An asparagine sits among leucines on a helical face of Golgi-specific brefeldin A-resistance guanine nucleotide exchange factor 1, offering hydrogen bonds beside an oily patch. That face is the target, and the binder is a 119-residue nanobody. Every structure and outcome here is computed, not measured.

Target sequence: MVDKSIYIIQGEINIVVGAIKRNARWSTHTPLDEERDPLLHSFSHLKEVLNNITELSEIEPNVFLRPFLEVIRSEDTTGPITGLALTSVNKFLSYALIATPDAE

Starting nanobody: QVQLQESGGGLVQAGGSLRLSCAASERTSGYILMGWYRQAPGKEREFVATIDSPRTIQYADSVKGRFTISRDNAKNTVYLQMNSLKPEDTAVYYCAALYWDDETVDLYWGQGTQVTVSS

Backbone model:
């Protein structure tokens, strides 16, 4: 049975990626090339990683955090998209998907 | 290695205020995201507030309008001003910091500070 934490992360990827793709269509008028967009490429790689594991403990937390953190830091993303990525990170930290001193 | 030091917790009556501080031992200019999370006995950890380096603040709905997060870059310190405290706010409050650069992403947690709100 696949770890439900993996499903949570996959759901967050879809939310953020969808927002990026929708905004790019309205903002740039440039055709979106997923392979040329570093943010979308990073999420595409994460999707592949998650499809090849059964438990989240098989990867380090930074593997699933980095794509979202890059959205937060990017000067190319709008405030609403940054907010969605922050929401995702906060869920990961809250849901004990990442070990804490007290949670061990 | 970065160490996070929380302070400002304590016992306070309902309706009161506390100000939490989280001082980072080094490299605060490299911080991307700092924030506060809380955990009451027998409950899951709950997001409270975050602030990222350049621009974005986010609050949990349960604290919005009562809590304010702020950052003092000169002191490498993040604050949580907690007003209109309720017994439901009783928890251990943890500071977290996510650092990253082109090569690494590092997550650090503080040891926690107890906040107790009496009725």
């Amino acid at each position: 049975m696949v770890d439900k934490s993996i499903y949570i992360i996959q759901g967050e990827i879809n939310i953020v990626v969808g927002a990026i793709k929708r905004n790019a269509r309205w903002s740039t008028h440039t055709p979106l090339d997923e392979e040329r967009d570093p943010l979308l490429h990073s999420f595409s790689h994460l999707k592949e990683v998650l499809n090849n594991i059964t438990e989240l403990s098989e990867i380090e937390p930074n593997v699933f955090l980095r794509p979202f953190l890059e959205v937060i830091r990017s000067e190319d993303t709008t405030g609403p998209i940054t907010g969605l990525a922050l929401t995702s990170v906060n869920k990961f930290l809250s849901y004990a998907l990442i070990a804490t001193p007290d949670a061990e | 290695q970065v160490q996070l030091q929380e302070s400002g917790g304590g016992l306070v009556q309902a309706g009161g205020s506390l100000r939490l501080s989280c001082a980072a031992s080094e490299r605060t200019s490299g911080y991307i995201l700092m924030g506060w999370y809380r955990q009451a006995p027998g409950k899951e950890r709950e997001f409270v507030a975050t602030i990222d380096s350049p621009r974005t603040i986010q609050y949990a709905d349960s604290v919005k309008g009562r809590f304010t997060i702020s950052r003092d870059n000169a002191k490498n310190t993040v604050y949580l001003q907690m007003n209109s405290l309720k017994p439901e706010d009783t928890a251990v409050y943890y500071c977290a910091a996510l650092y990253w650069d082109d090569e690494t992403v590092d997550l650090y947690w503080g040891q926690g500070t107890q906040v107790t709100v009496s009725s």

Residues are numbered sequentially along each chain, not by an antibody scheme. The asparagine is the target's Asn90, which hydrogen bonds with the binder's Tyr37, Thr50 and Gln58. The binder's third loop, CDR3, covers target Leu69 and Leu93 and reaches Arg66 and Arg73. This design is the initial running best.

Trial 1 changes binder Gln58 to Tyr and Thr104 to Trp, and the predicted outcome is a loss of affinity. Gln58, in CDR2, hydrogen bonds with target Thr87, Asn90 and the Gly83 backbone, while the backbone of Thr104, in CDR3, bonds to target Arg66. Bulky rings may not fit these polar spots, but the variant's placement is too uncertain to tell.

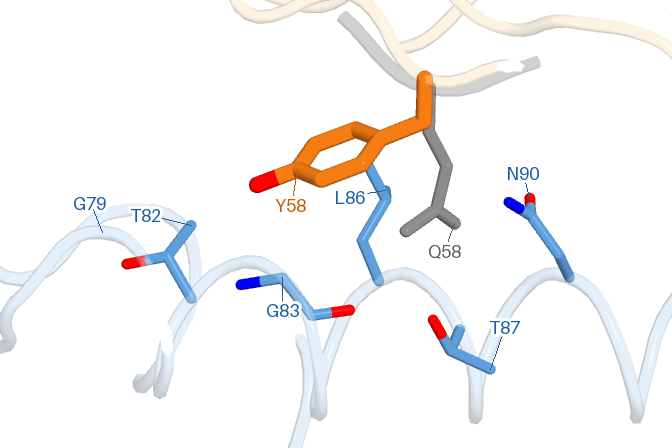
Gln58 to Tyr, with the old side chain in gray, the new one in orange, and target residues including Gly83, Thr87 and Asn90 in blue. Here and below, any dashes link polar atoms that lie close in one sampled model; some don't hold up in repeat predictions, and the text doesn't count them.

Trial 2 takes binder Gln58 to Leu, Leu98 to Asp and Val105 to Gln. The modelled interface is likely far worse than that of the running best. Leucine cannot make glutamine's side-chain hydrogen bonds, and the CDR3 substitutions put polar groups where hydrocarbon rests on target Leu69. Either could hurt, and no reliable binding arrangement emerges.

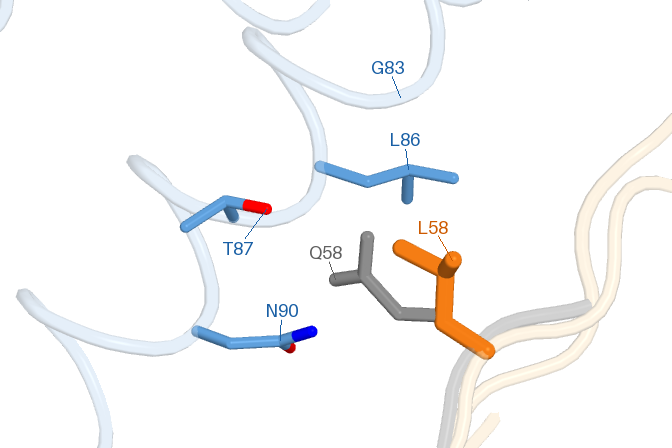
Gln58 to Leu, overlaid on the earlier design's pose, with target Gly83, Leu86, Thr87 and Asn90.

Trial 3, with binder Asp52 to Tyr and Val105 to Ile, is expected to bind on par with the running best. Position 52, in CDR2, still lies against target Ile72, and position 105 still meets target Asn62, Arg66 and Leu69. The larger side chains find no new partners, and some contacts elsewhere slip, including binder Asp101's backbone bond to Arg66. The starting design stays.

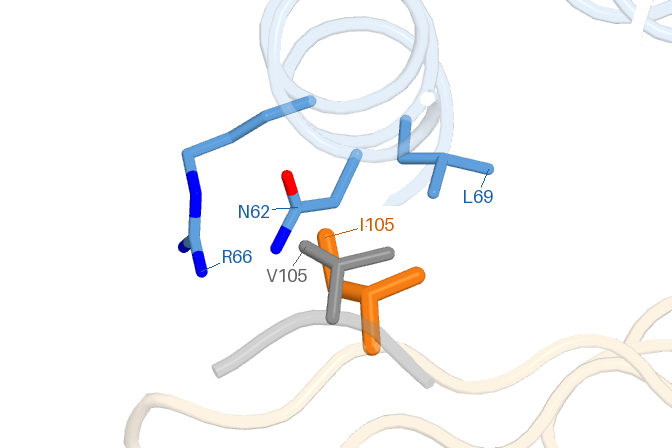
Val105 to Ile beside target Asn62, Arg66 and Leu69.

Trial 4 sets binder Leu98 to Ile and Leu107 to Asp against the running best, and the prediction comes back worse. Leu107, in CDR3, nestles against the target's Leu93 and Ile98, where a carboxylate would give up water with no charged partner in return. That seems the likelier culprit, though the variant cannot be placed with confidence.

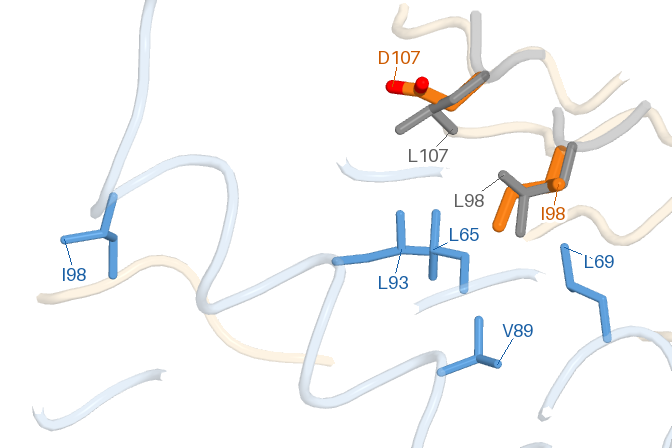
Leu98 to Ile and Leu107 to Asp, with the target's Leu69, Leu93 and Ile98.

For trial 5, binder Trp100 to Leu and Val105 to Met, the predicted outcome is essentially no change in affinity. In CDR3, Leu100 keeps tryptophan's contacts with target Leu69 and Arg73 and adds Arg66. Met105 trades target Arg66 for Leu65. Both positions seem to allow some variety of hydrophobic shape, but neither substitution is kept.

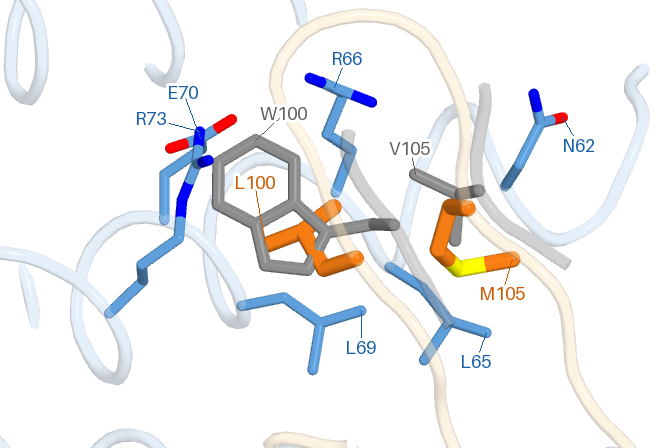
Trp100 to Leu and Val105 to Met near target Leu65, Arg66, Leu69 and Arg73.

Trial 6 combines binder Trp100 to Gln, Val105 to Gln and Leu107 to Trp, for a computed interface likely much worse than the running best's. There is no trustworthy pose to inspect. Plausibly, glutamines are poor cover for target Leu69, and tryptophan is too large for leucine's place beside target Leu93.

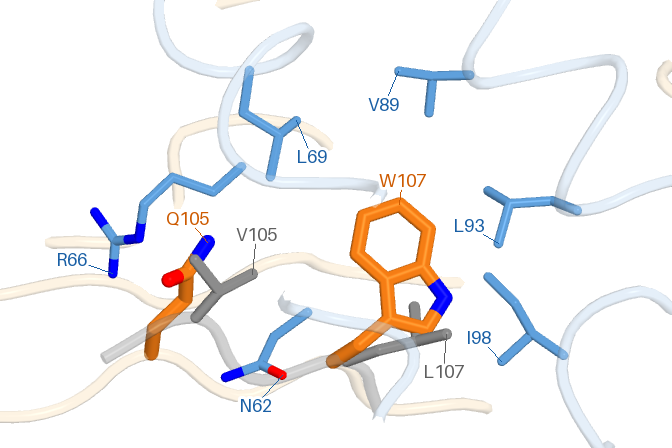
Val105 to Gln and Leu107 to Trp, overlaid on the earlier pose, with target Asn62, Leu69, Leu93 and Ile98.

Trial 7, carrying binder Leu33 to Phe, Trp100 to Arg and Glu103 to Asp, is expected to bind far more weakly than the running best. Leu33, in CDR1, rests on target Leu86, while Glu103 only grazes target Arg66. Arginine at 100 would bring positive charge near target Arg73, and phenylalanine may crowd Leu86. Without a dependable pose, both ideas are conjecture.

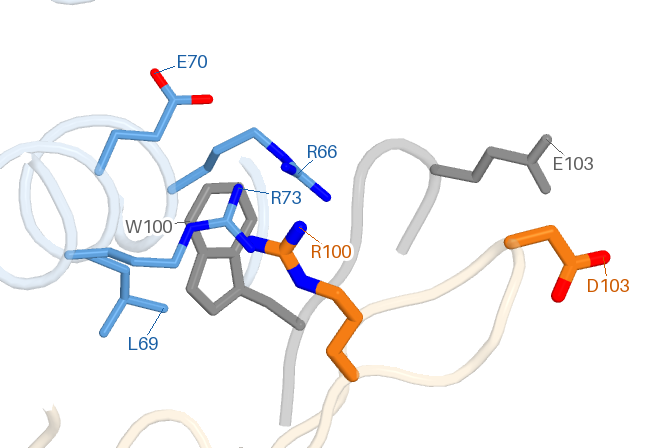
Trp100 to Arg and Glu103 to Asp, overlaid on the earlier pose, with target Arg66, Leu69, Glu70 and Arg73.

Trial 8 compares binder Asp101 to Asn and Val105 to Ile with the running best, and the prediction is better. Asn101 keeps the backbone hydrogen bond to target Arg66, and Ile105 adds target Leu65 to valine's contacts, although binder Thr104 lets go of Arg66 and binder Trp109 of target Pro101. Fuller packing may help, but Ile105 brings no gain alongside Tyr52 in trial 3, so the credit belongs to the pair. Both carry forward.

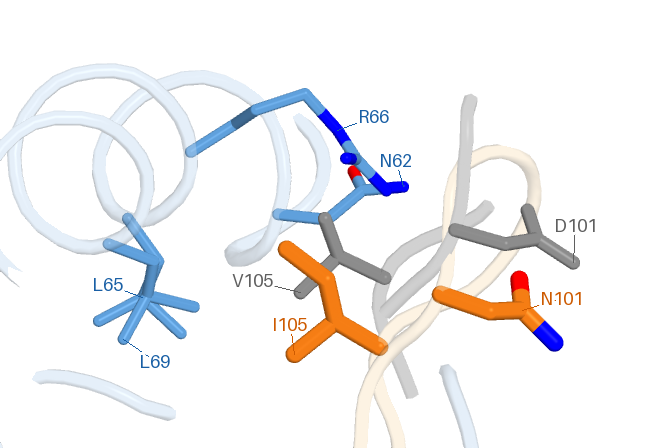
Val105 to Ile and Asp101 to Asn with target Asn62, Leu65, Arg66 and Leu69.

Trial 9 changes binder Ser29 to Asp, Asp52 to Tyr and Leu98 to Ile. The predicted outcome is a large gain of affinity. Where Asp52 now only brushes target Ile72, tyrosine lies against both Ile72 and Arg73. Binder Ile98 spans target Leu69 and Leu93, whereas leucine reaches just Leu69. Position 29, in CDR1, has no steady contact either way. Elsewhere, binder Tyr31 gains a hydrogen bond to Arg73, and Thr104 regains its bond to target Arg66. Better coverage of the hydrophobic face is a plausible reason, though no substitution is isolated. All three join the running best.

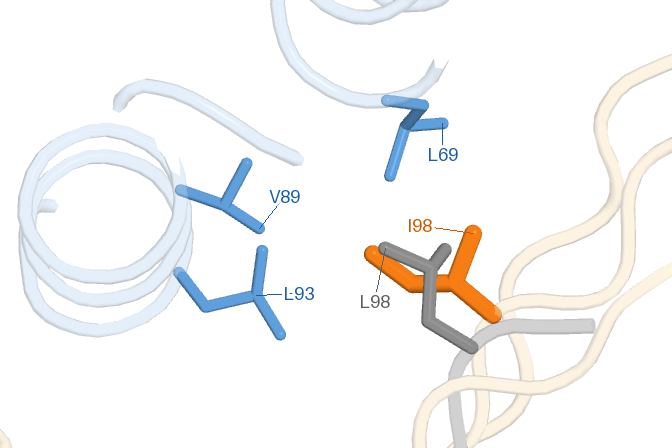
Leu98 to Ile with target Leu69, Val89 and Leu93.

Trial 10 takes binder Thr28 to Ile, Tyr52 to Asp and Thr56 to Ile, and the modelled interface is likely far worse than the running best's. Position 28 makes no lasting contact, and Ile56 settles more closely on target Thr82 and Leu86. Asp52, however, hardly reaches target Ile72 and loses Arg73, which also loses its bond to binder Tyr31. This suggests that the ring at 52 matters in this background.

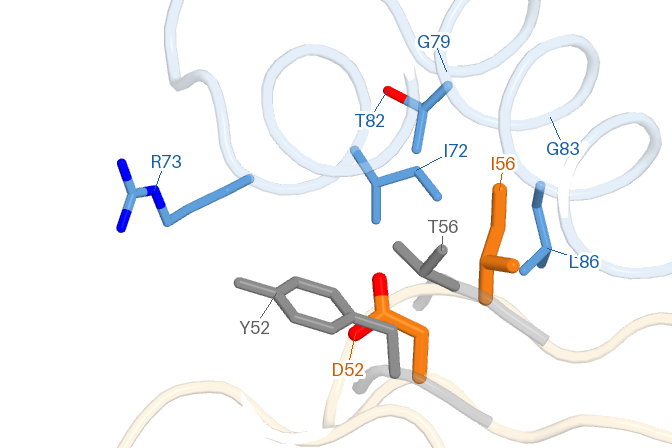
Thr56 to Ile and Tyr52 to Asp near target Ile72, Arg73, Thr82 and Leu86.

Trial 11, with binder Leu33 to Lys, Asp102 to His and Leu107 to Ile, is expected to bind much more weakly than the running best. Lys33 leaves target Leu86 for Val89 and a hydrogen bond to Asn90, perhaps too little reward for burying a charge. His102 loses aspartate's faint contact with the target arginines, Ile107 exchanges target Leu93 for Leu65, and binder Tyr31's hydrogen bond disappears.

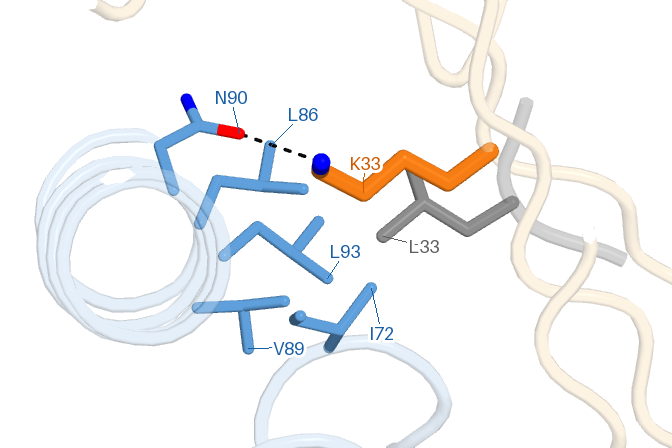
Leu33 to Lys among target Leu86, Val89 and Asn90.

Trial 12 sets binder Ile98 to Glu and Leu107 to Tyr against the running best, and the prediction is far worse. Both outgoing side chains touch target Leu93. The variant finds no convincing pose, but a charge and a larger ring probably suit this aliphatic patch poorly, echoing trials 2 and 6.

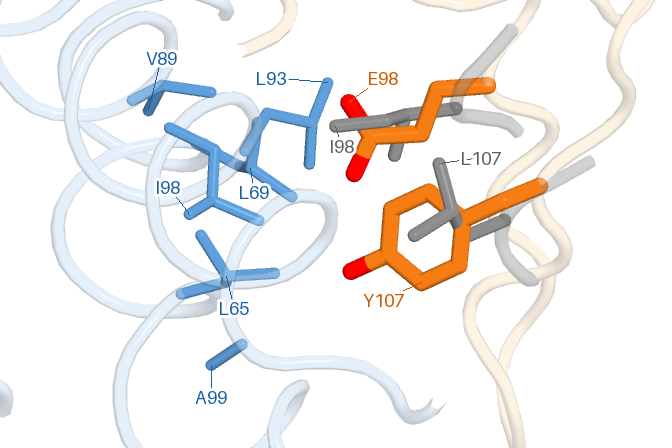
Leu107 to Tyr and Ile98 to Glu with target Leu65, Leu69, Val89 and Leu93.

For trial 13, binder Gln58 to Val, Trp100 to Gly and Ile105 to Leu, the predicted outcome is a large loss of affinity. Val58 keeps contact with target Leu86 but none of glutamine's hydrogen bonds. Gly100 has no side chain to cover target Leu69, and Leu105 misses target Leu65. Binder Tyr31 and Leu33 lose contacts too, so the cost may be shared.

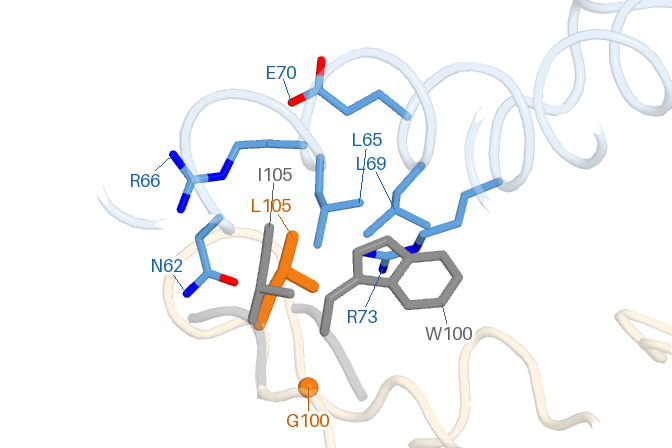
Ile105 to Leu and Trp100 to Gly with target Asn62, Leu65, Arg66 and Leu69.

Trial 14 pairs binder Thr50 to His with Trp100 to Leu, and the computed interface is likely much worse than the running best's. The local contacts do not explain it: His50, in CDR2, still hydrogen bonds to target Asn90, and Leu100 touches target Leu69 and Arg73. However, binder Tyr31 and Tyr52 both lose Arg73. Since Leu100 is tolerated in trial 5, the bulkier histidine may be shifting the fit.

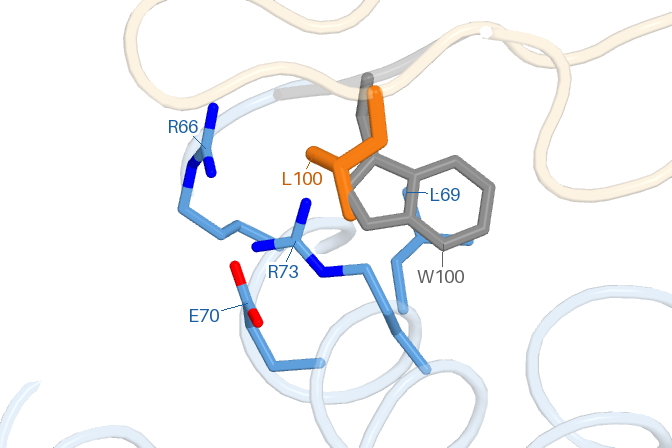
Trp100 to Leu beside target Arg66, Leu69, Glu70 and Arg73.

Trial 15, carrying binder Tyr52 to Trp, Gln58 to Phe and Asn101 to Tyr, is expected to bind far more weakly than the running best. Trp52 spreads over target Leu69, Ile72, Leu86 and Val89 but leaves Arg73, as does binder Tyr31. Phe58 retains only Leu86, and Tyr101 loses the backbone bond to target Arg66. The added hydrophobic contact apparently cannot repay the missing hydrogen bonds.

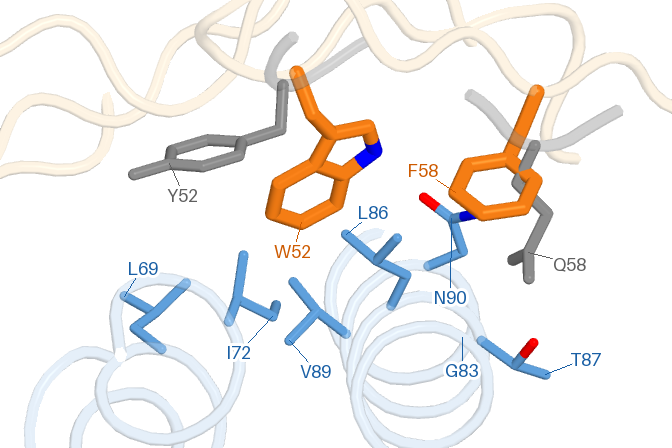
Gln58 to Phe and Tyr52 to Trp with target Ile72, Leu86, Thr87 and Asn90.

Trial 16 compares binder Thr50 to Ile and Trp100 to Val with the running best, and the prediction is far worse. Lacking a hydroxyl, Ile50 swaps the hydrogen bond to target Asn90 for contact with Leu86. Val100 scarcely reaches target Leu69, which binder Ile98 also loses, and binder Tyr31's hydrogen bond goes. Both polar and hydrophobic losses probably contribute.

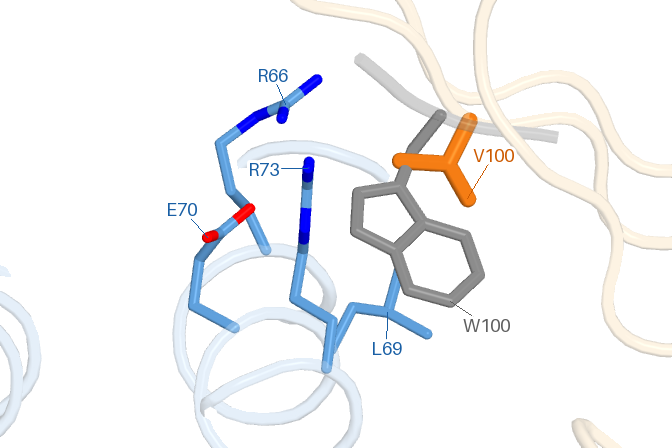
Trp100 to Val beside target Arg66, Leu69, Glu70 and Arg73.

The overall best is the trial 9 design, carrying Ser29 to Asp, Asp52 to Tyr, Leu98 to Ile, Asp101 to Asn and Val105 to Ile. It is predicted to bind far better than the start, with moderate confidence in its modelled interface.

Final nanobody: QVQLQESGGGLVQAGGSLRLSCAASERTDGYILMGWYRQAPGKEREFVATIYSPRTIQYADSVKGRFTISRDNAKNTVYLQMNSLKPEDTAVYYCAAIYWNDETIDLYWGQGTQVTVSS

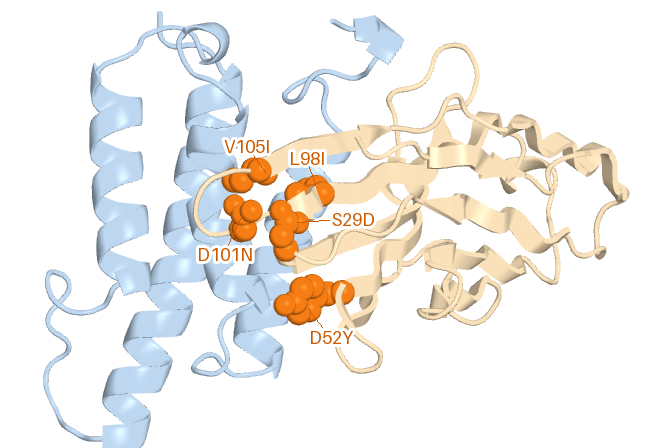
The whole final complex, with the target in pale blue, the binder in pale orange, and side chains that differ from the start as orange spheres.

Around the target's Asn90, the predictions favor hydrogen-bonding partners: binder Tyr37, a small Thr50, and Gln58, which also reaches target Gly83 and Thr87. Across the target's Leu65, Leu69, Leu86 and Leu93, they favor aliphatic side chains, namely binder Leu33, Ile98, Ile105 and Leu107, with a sizeable hydrophobic residue at 100. The target's Arg73 is best met by binder Tyr31 and Tyr52, and its Arg66 by the binder backbone at 101 and 104.

Because the substitutions come in groups, the warnings are inferences. The predictions argue against charged or polar side chains over the leucines, large rings at binder position 107, small residues at 100, and trading the hydrogen bonds at 50 or 58 for hydrophobic bulk.